Side-chain swaps in a minibinder against ribosomal RNA large subunit methyltransferase H

The target was ribosomal RNA large subunit methyltransferase H from Helicobacter, an enzyme that methylates RNA of the large ribosomal subunit.

Target sequence: MRCVVYSIAKSSPLELVKIYQKQCRQFDCELELVDLFPKNTANAQKVSKKLAQKSYSLAFEPYLNPKAKNIALHPKAQRGDSFAFSKMLENHLNINFFIAGAYGFEENFLKDCQAWSLSEMTFSHEVAKIVLCEQIYRALSIIFKHPYHK

The site lay on a largely helical stretch of the target, where Lys39, Lys46, Lys50 and Lys54 accompanied polar Asn40 and Asn43 and nonpolar Ala44, Val47 and Leu51. The target's Glu106 sat on a nearby loop.

Starting sequence of the 73-residue binder: MIRLTLDELAEKFGLDPDKEPDPTLQRAKRGVLAKLRARYGDVLYFADLDAAEDEVADTYLEVWAEMQAEEQQ

Here is the predicted structure of the unmutated complex.
């Protein structure tokens, strides 16, 4: 099982991410974080919300895999508890999570993903990544510690 | 359906390069206006303002791709 988190952000070291990567390996899950800083995203964000969103979609497009589970983290999307989240991950070998930049997702990109909300509250990109890593680990614990509930 | 002159479009979406202090954005705005003029002439027709904004945004992406290709030569 492979989980990759693609985010529109400058690279930064996250020591807590390394802890979650080790914990996810207990369930034969490789957790990877990929920080994408698209060319001209800073300029796009100065011009308009729509251009910024299109620049995020352009960065994500090579990684949007129709054979994988593609999940866009969107604040206004469906929410649920850890069990509901675990059902979304269940029976997928490859799972991609996407975290847009400050202007959010282009509507057309969202149509190619399952949208999910971690909270109604706004998080910084670093905090959102950590929250997502925690929820992935909890979902794996639910899936693989209770196999007859699949 | 809406009708916009290129000058009206430029004012509506902030495309005037002479008002842009950033040299990279100024060059991009000049490129966007040049492409829109070549493609549509001085009078443009769109279904609505959202469609006009989409065309402007897509034209920016084309210009930036060309500018990046020039820098790599």
């Amino acid at each position: 099982m492979r989980c990759v988190v693609y985010s529109i952000a400058k690279s930064s070291p996250l020591e807590l991410v390394k802890i979650y990567q080790k914990q996810c390996r207990q369930f034969d899950c490789e957790l990877e974080l990929v920080d994408l800083f698209p060319k001209n995203t800073a300029n796009a964000q100065k011009v308009s919300k729509k251009l910024a969103q299109k620049s995020y979609s352009l960065a994500f497009e090579p990684y949007l895999n129709p054979k994988a589970k593609n999940i866009a983290l969107h604040p206004k999307a469906q929410r649920g508890d850890s069990f509901a989240f675990s059902k979304m991950l269940e029976n997928h070998l490859n799972i991609n999570f996407f975290i847009a930049g400050a202007y959010g997702f282009e509507e057309n990109f969202l149509k190619d993903c399952q949208a999910w909300s971690l909270s109604e509250m706004t998080f910084s990109h670093e905090v959102a990544k950590i929250v997502l890593c925690e929820q992935i680990y909890r979902a794996l614990s639910i899936i693989f510690k209770h196999p007859y509930h699949k | 359906m809406i009708r916009l002159t290129l000058d009206e479009l430029a004012e509506k979406f902030g495309l005037d390069p002479d008002k842009e202090p950033d040299p990279t954005l100024q060059r991009a705005k000049r490129g966007v206006l040049a492409k829109l003029r070549a493609r549509y002439g001085d009078v443009l027709y769109f279904a609505d303002l959202d469609a006009a904004e989409d065309e402007v945004a897509d034209t920016y992406l084309e210009v930036w791709a060309e500018m990046q290709a020039e820098e790599q030569q």

The binder met this site mainly through its third helix, which held every position swapped below. Each candidate was compared with the parent sequence, the best design up to that point. All structures and effects on binding were calculated, and only experiments could confirm them.

1. Swapping Leu61 to Met gave a poorer predicted binder. Leucine had rested against the target's Leu51 and Lys54, whereas the methionine candidate could not be placed reliably. A flexible, unbranched chain may have filled that space less well.

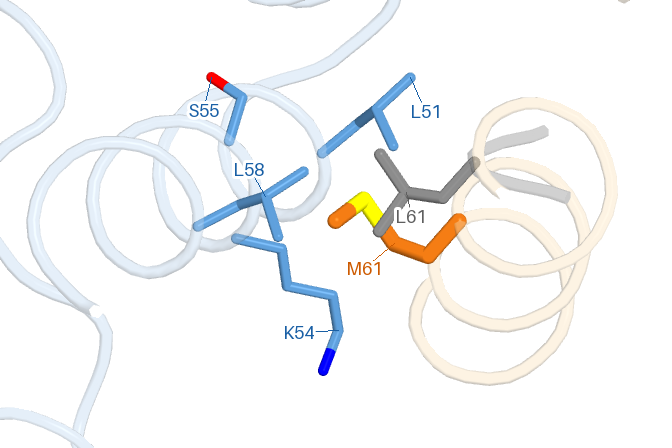
Leu61 to Met beside target Leu51, Lys54, Ser55 and Leu58, with the old side chain gray, the new one orange and target residues blue. Dashes in these pictures mark polar contacts in a single prediction; a bond that most other predictions lack is treated as absent in the text.

2. With Glu53 changed to Val, the candidate fell far behind in the prediction. Glutamate had lain against the target's Lys50, and no dependable binding arrangement emerged without it. Valine removed a negative charge near that lysine and is also less suited to a helix; either could have mattered.

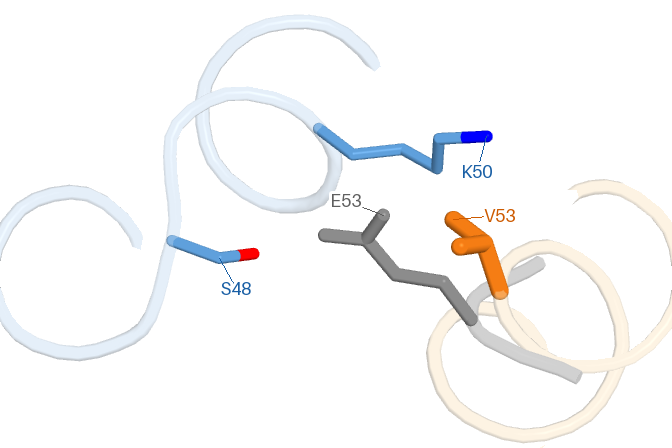
Glu53 to Val, laid onto the parent complex, with target Ser48 and Lys50.

3. The swap of Glu53 to Asp came out ahead in the prediction. Aspartate kept the contact with the target's Lys50, and the binder's Ala57 now touched that lysine too. The shorter side chain perhaps let the helix settle closer while preserving the negative charge. This candidate became the parent sequence.

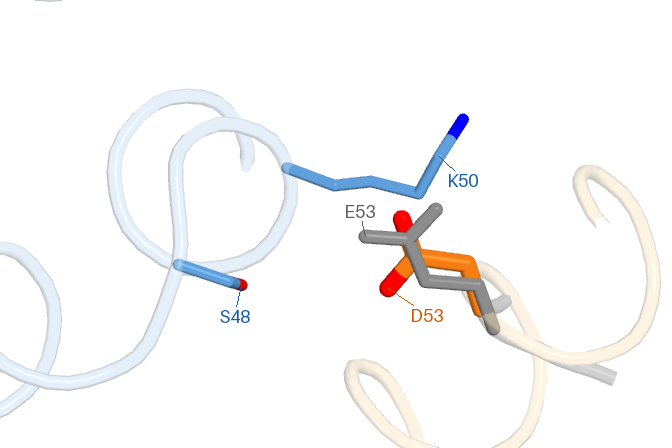
Glu53 to Asp with target Ser48 and Lys50.

4. Changing Ala57 to Gly was predicted to make binding much weaker. Alanine had nestled among the target's Lys50, Leu51 and Lys54, and the glycine version had no trustworthy placement. Losing the methyl group probably left a gap and loosened the helix.

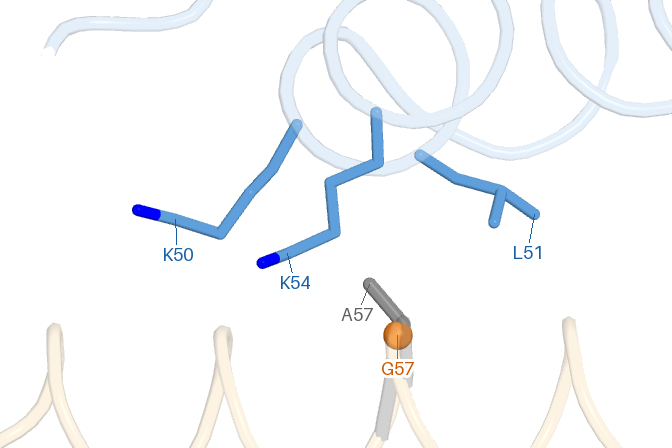
Ala57 to Gly, superimposed on the parent complex, with target Lys50, Leu51 and Lys54.

5. The candidate taking Glu71 to Lys underperformed in silico. In the parent sequence, glutamate formed a salt bridge with the target's Lys39; lysine found no lasting partner, and the binder shifted. Binder Asp53 gained a hydrogen bond to target Ser48, but binder Asp54 lost its salt bridge to Lys54 and binder Trp64 left Ala44 and Leu51. Reversing one charge seemed to disturb contacts well along the helix.

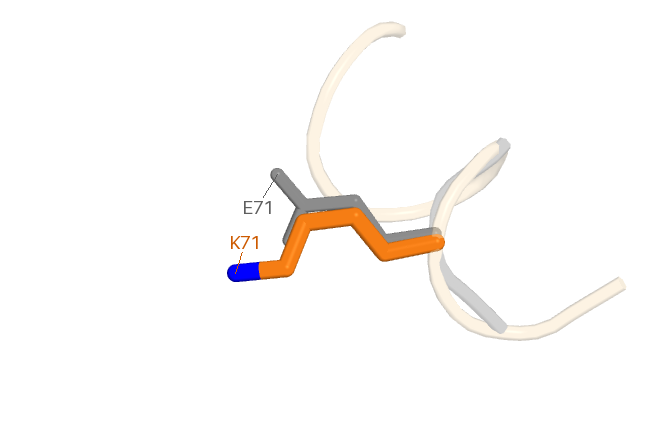
Glu71 to Lys, with the parent binder laid onto the new arrangement and no target residue near enough to draw.

6. Replacing Asp58 with Asn gave a better predicted binder. Aspartate had touched the target's Lys54 and formed a salt bridge with it, while asparagine kept the contact and made a hydrogen bond instead. With the binder's Asp54 available to pair with that lysine, a neutral amide may have sufficed and eased repulsion between neighbouring acids. The swap joined Asp53 in the parent sequence.

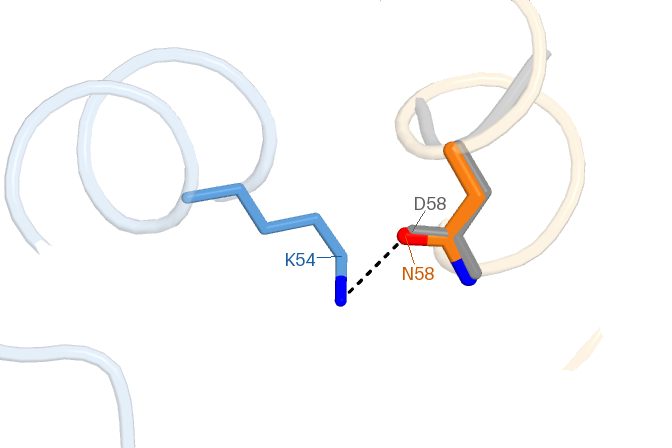
Asp58 to Asn with target Lys54.

7. Leu61 to Met, now alongside Asp53 and Asn58, was predicted to bind worse. Methionine retained leucine's contacts with the target's Leu51 and Lys54 and also reached the target's Leu58. The contacts did not explain the decline, although it agreed with the earlier result for this swap.

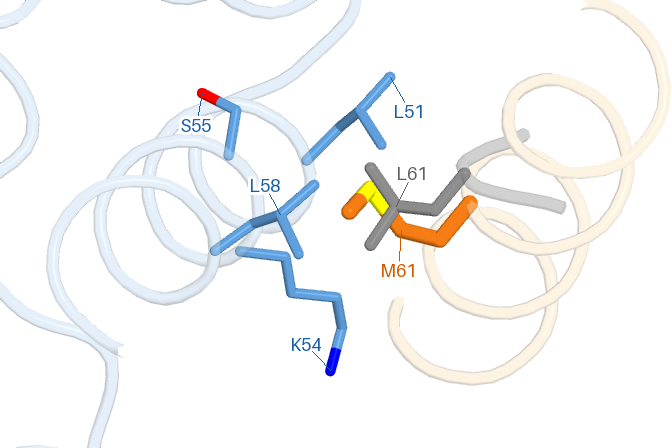
Leu61 to Met with target Leu51, Lys54, Ser55 and Leu58.

8. Exchanging Trp64 for Asn left the candidate behind in the prediction. Tryptophan had covered the target's Asn40, Asn43, Ala44 and Leu51. The binder now docked differently, with asparagine hydrogen-bonding to target Tyr20 and touching Glu134. A small amide apparently could not replace a broad aromatic surface at the original site.

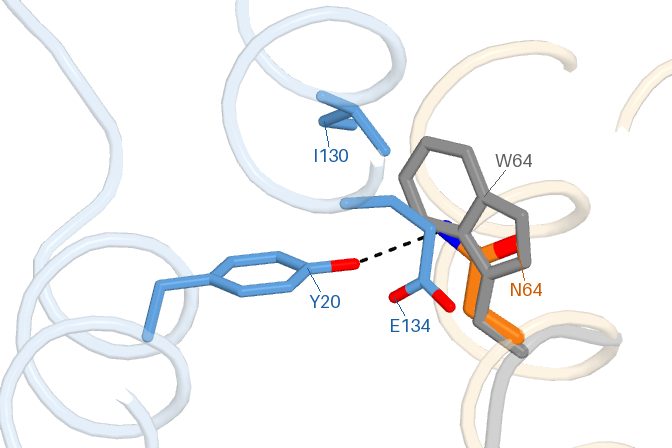
Trp64 to Asn with target Tyr20, Ile130 and Glu134, the parent binder laid onto the new arrangement.

9. The Tyr60 to Val candidate was predicted to bind far more weakly. Tyrosine had lain across the target's Val47 and Leu51, whereas valine met the target's Val127 in a different binding arrangement. Though nonpolar, valine was probably too short to span the original pair.

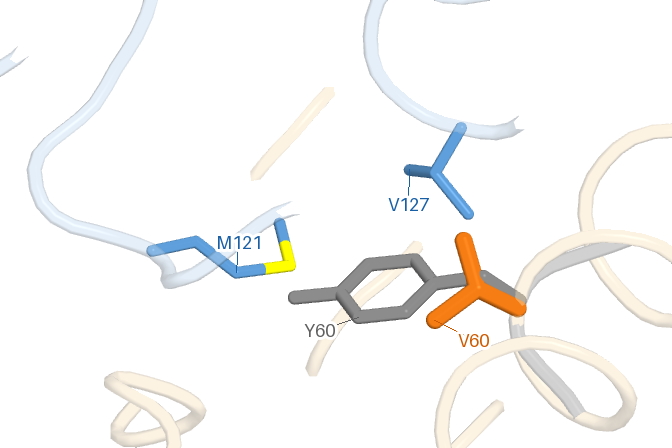
Tyr60 to Val with target Met121 and Val127, the parent binder laid onto the new arrangement.

10. Swapping Ala57 to Lys produced a much poorer predicted binder. Alanine's close fit against the target's Lys50, Leu51 and Lys54 gave way to an uncertain complex. A long, positive side chain would be both crowded and repelled between two lysines.

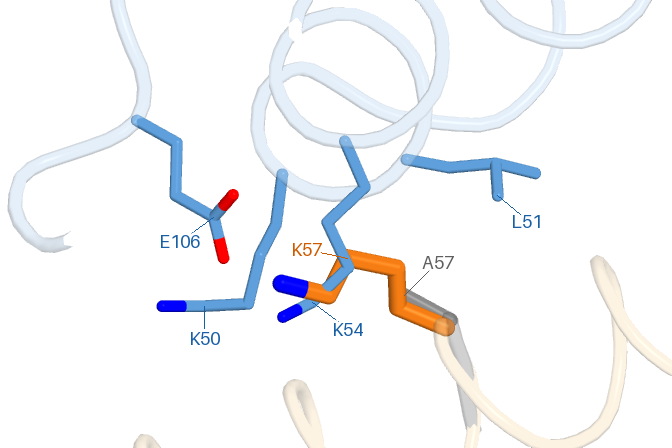
Ala57 to Lys, superimposed on the parent complex, with target Lys50, Leu51, Lys54 and Glu106.

11. When Tyr60 became Lys, the candidate underperformed by a wide margin in silico. No credible docking replaced the ring's contact with the target's Val47 and Leu51. Lysine offered length but no flat face, and its charge was likely unwelcome on this basic surface.

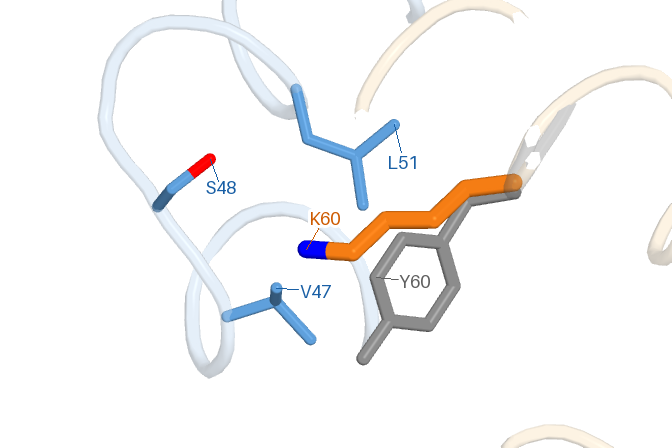
Tyr60 to Lys, laid onto the parent complex, with target Val47, Ser48 and Leu51.

12. Asp50 to Asn was predicted to bind much worse. The aspartate had formed a salt bridge with the target's Lys50, and with the amide the binder's position became unresolved. Because the two side chains are nearly the same size, the lost charge was the likely cause. The same chemical change had helped at binder position 58, so its value depended on the surroundings.

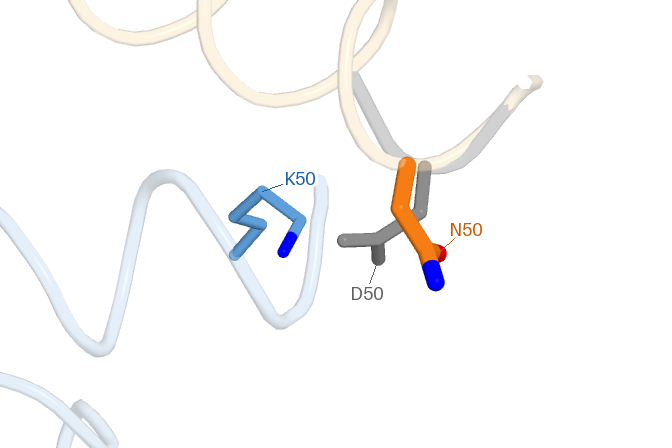
Asp50 to Asn, superimposed on the parent complex, with target Lys50.

13. Changing Ala57 to Tyr put the candidate far behind in the prediction. Alanine had fitted among the target's Lys50, Leu51 and Lys54, but the tyrosine version yielded no reliable complex. Together with the glycine and lysine results, this suggested a space that needed a methyl group and could accept little more.

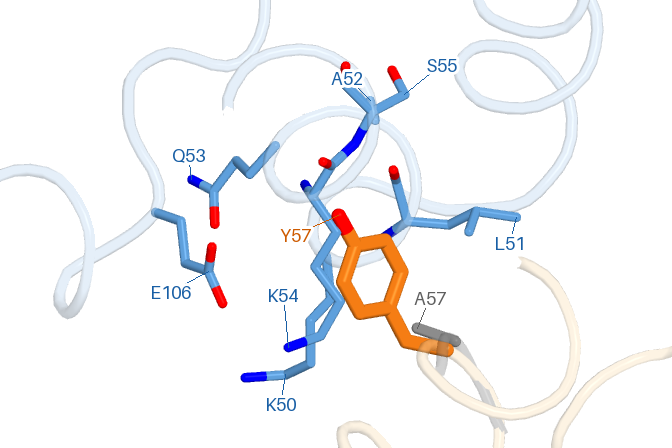
Ala57 to Tyr, laid onto the parent complex, with target Lys50 through Ser55 and Glu106.

14. Substituting Tyr60 with Ala made for a far poorer predicted binder. As with valine, the binder docked differently, and position 60 traded the target's Val47 and Leu51 for Val127. Alanine suits a helix well, so the missing ring was a likelier explanation than a weakened backbone.

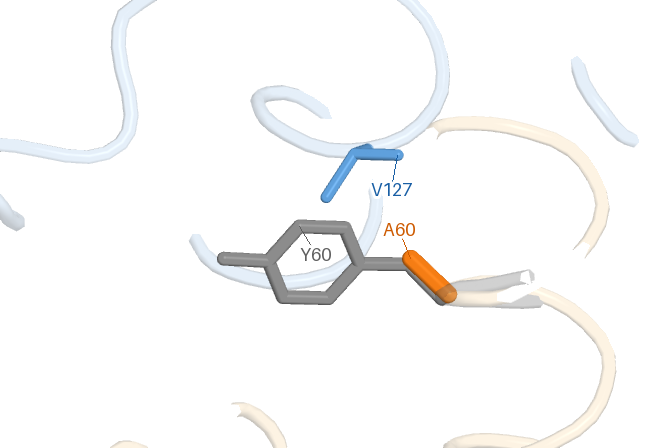
Tyr60 to Ala with target Val127, the parent binder laid onto the new arrangement.

15. The Trp64 to Phe candidate outperformed the parent sequence in silico. Phenylalanine kept tryptophan's contacts with the target's Asn40, Asn43, Ala44 and Leu51. Elsewhere, binder Asp22 regained a salt bridge to target Lys46, binder Leu25 came to rest against the same lysine, and binder Gln68 hydrogen-bonded to Asn40. The smaller ring may have let the binder seat more closely. Phe64 was carried forward with Asp53 and Asn58.

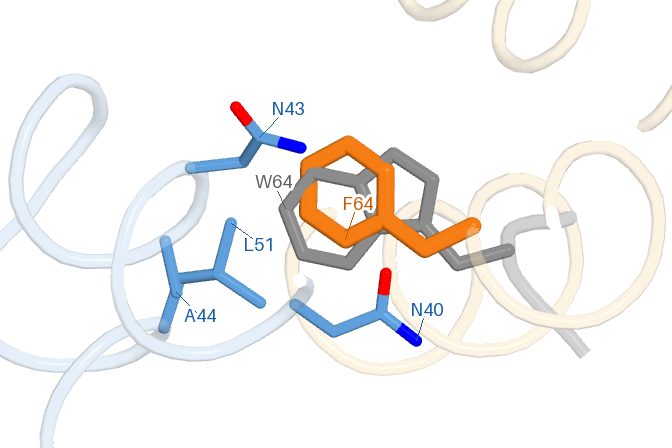
Trp64 to Phe with target Asn40, Asn43, Ala44 and Leu51.

16. Swapping Glu55 to Tyr left predicted binding essentially unchanged. Neither side chain made a persistent contact with the target, which probably explained the tolerance. The binder's Leu25 picked up a contact with target Asn43 without evident benefit, and the parent sequence kept Glu55.

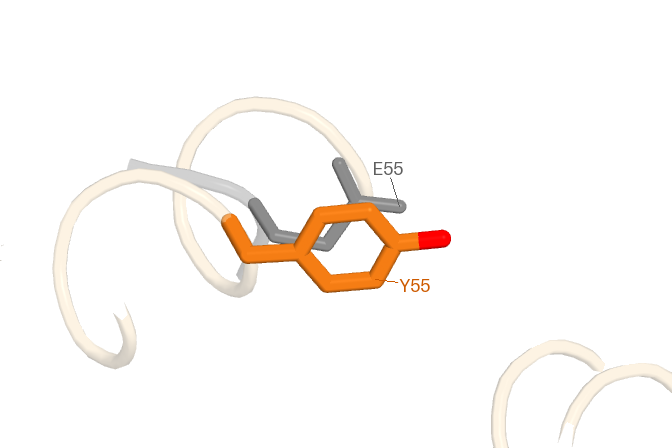
Glu55 to Tyr, with no target residue close enough to draw.

17. With Phe64 changed to Ile, binding was predicted to be far weaker. The ring had lain over the target's Asn40, Asn43, Ala44 and Leu51, and the isoleucine candidate could not be positioned with any certainty. Since tryptophan and phenylalanine both did better than isoleucine or asparagine, aromatic shape appeared to matter beyond hydrophobicity alone.

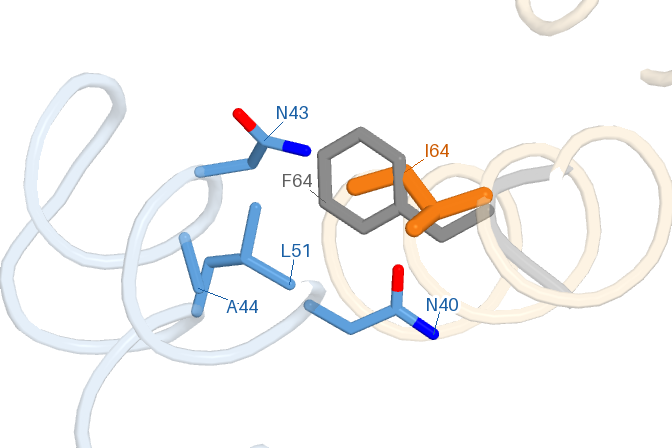
Phe64 to Ile, superimposed on the parent complex, with target Asn40, Asn43, Ala44 and Leu51.

18. Replacing Asp54 with Trp was predicted to give much worse binding. Aspartate had paired with the target's Lys54, despite lying near the like charge of its Glu106. Tryptophan made no stable contact, and the binder adopted another arrangement. The lost salt bridge, the added bulk or both evidently outweighed any relief of repulsion.

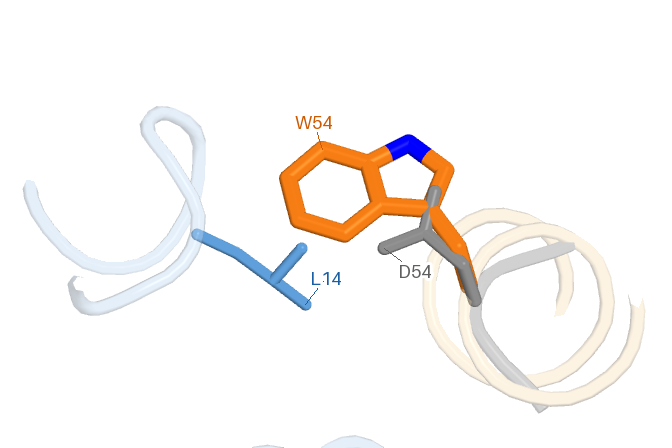
Asp54 to Trp with target Leu14, the parent binder laid onto the new arrangement.

19. The swap of Asn58 to Tyr came out far behind in the prediction. Asparagine had touched and hydrogen-bonded to the target's Lys54, whereas tyrosine gave no convincing complex. A large ring probably could not reproduce the short-range polar contact available to aspartate or asparagine.

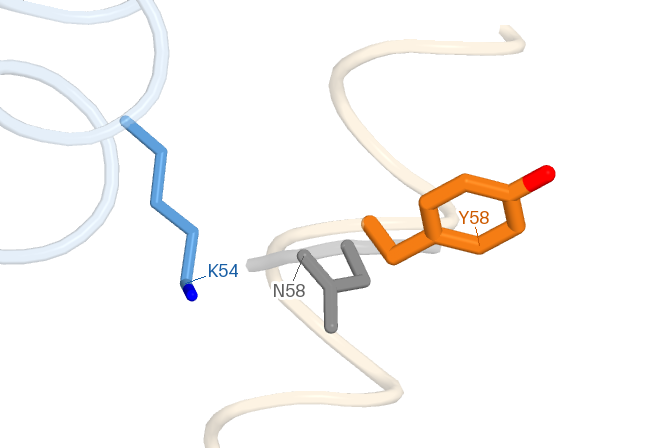
Asn58 to Tyr with target Lys54.

The best design was candidate 15, which combined Glu53 to Asp, Asp58 to Asn and Trp64 to Phe. It was predicted to bind far better than the starting design, and its interface was modelled with confidence.

Final sequence: MIRLTLDELAEKFGLDPDKEPDPTLQRAKRGVLAKLRARYGDVLYFADLDAADDEVANTYLEVFAEMQAEEQQ

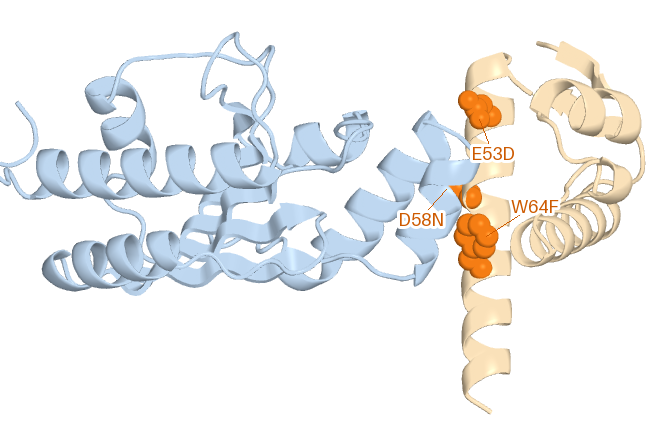
The whole final complex, with the target pale blue, the binder pale orange and side chains that differ from the start as orange spheres.

The predictions favored a binder helix with a closely fitted nonpolar core. Its key residues were Tyr60 across the target's Val47 and Leu51, Phe64 over Asn40, Asn43, Ala44 and Leu51, and Leu61 against Leu51 and Lys54. The binder's Ala57 filled the tight space among the target's Lys50, Leu51 and Lys54.

Around this core, the predictions favored acidic or compact polar side chains facing the target's lysines: Asp50 and Asp53 at Lys50, Asp54 and neutral Asn58 at Lys54, and Glu71 at Lys39. The binder's Asp22, Leu25 and Gln68 also made contacts but were never varied. The changes to avoid were loss of the ring at binder position 60 or 64, glycine or a large residue at 57, methionine at 61, large rings at 54 or 58, loss of the acid at 50 or 53, and a positive charge facing the target's lysines.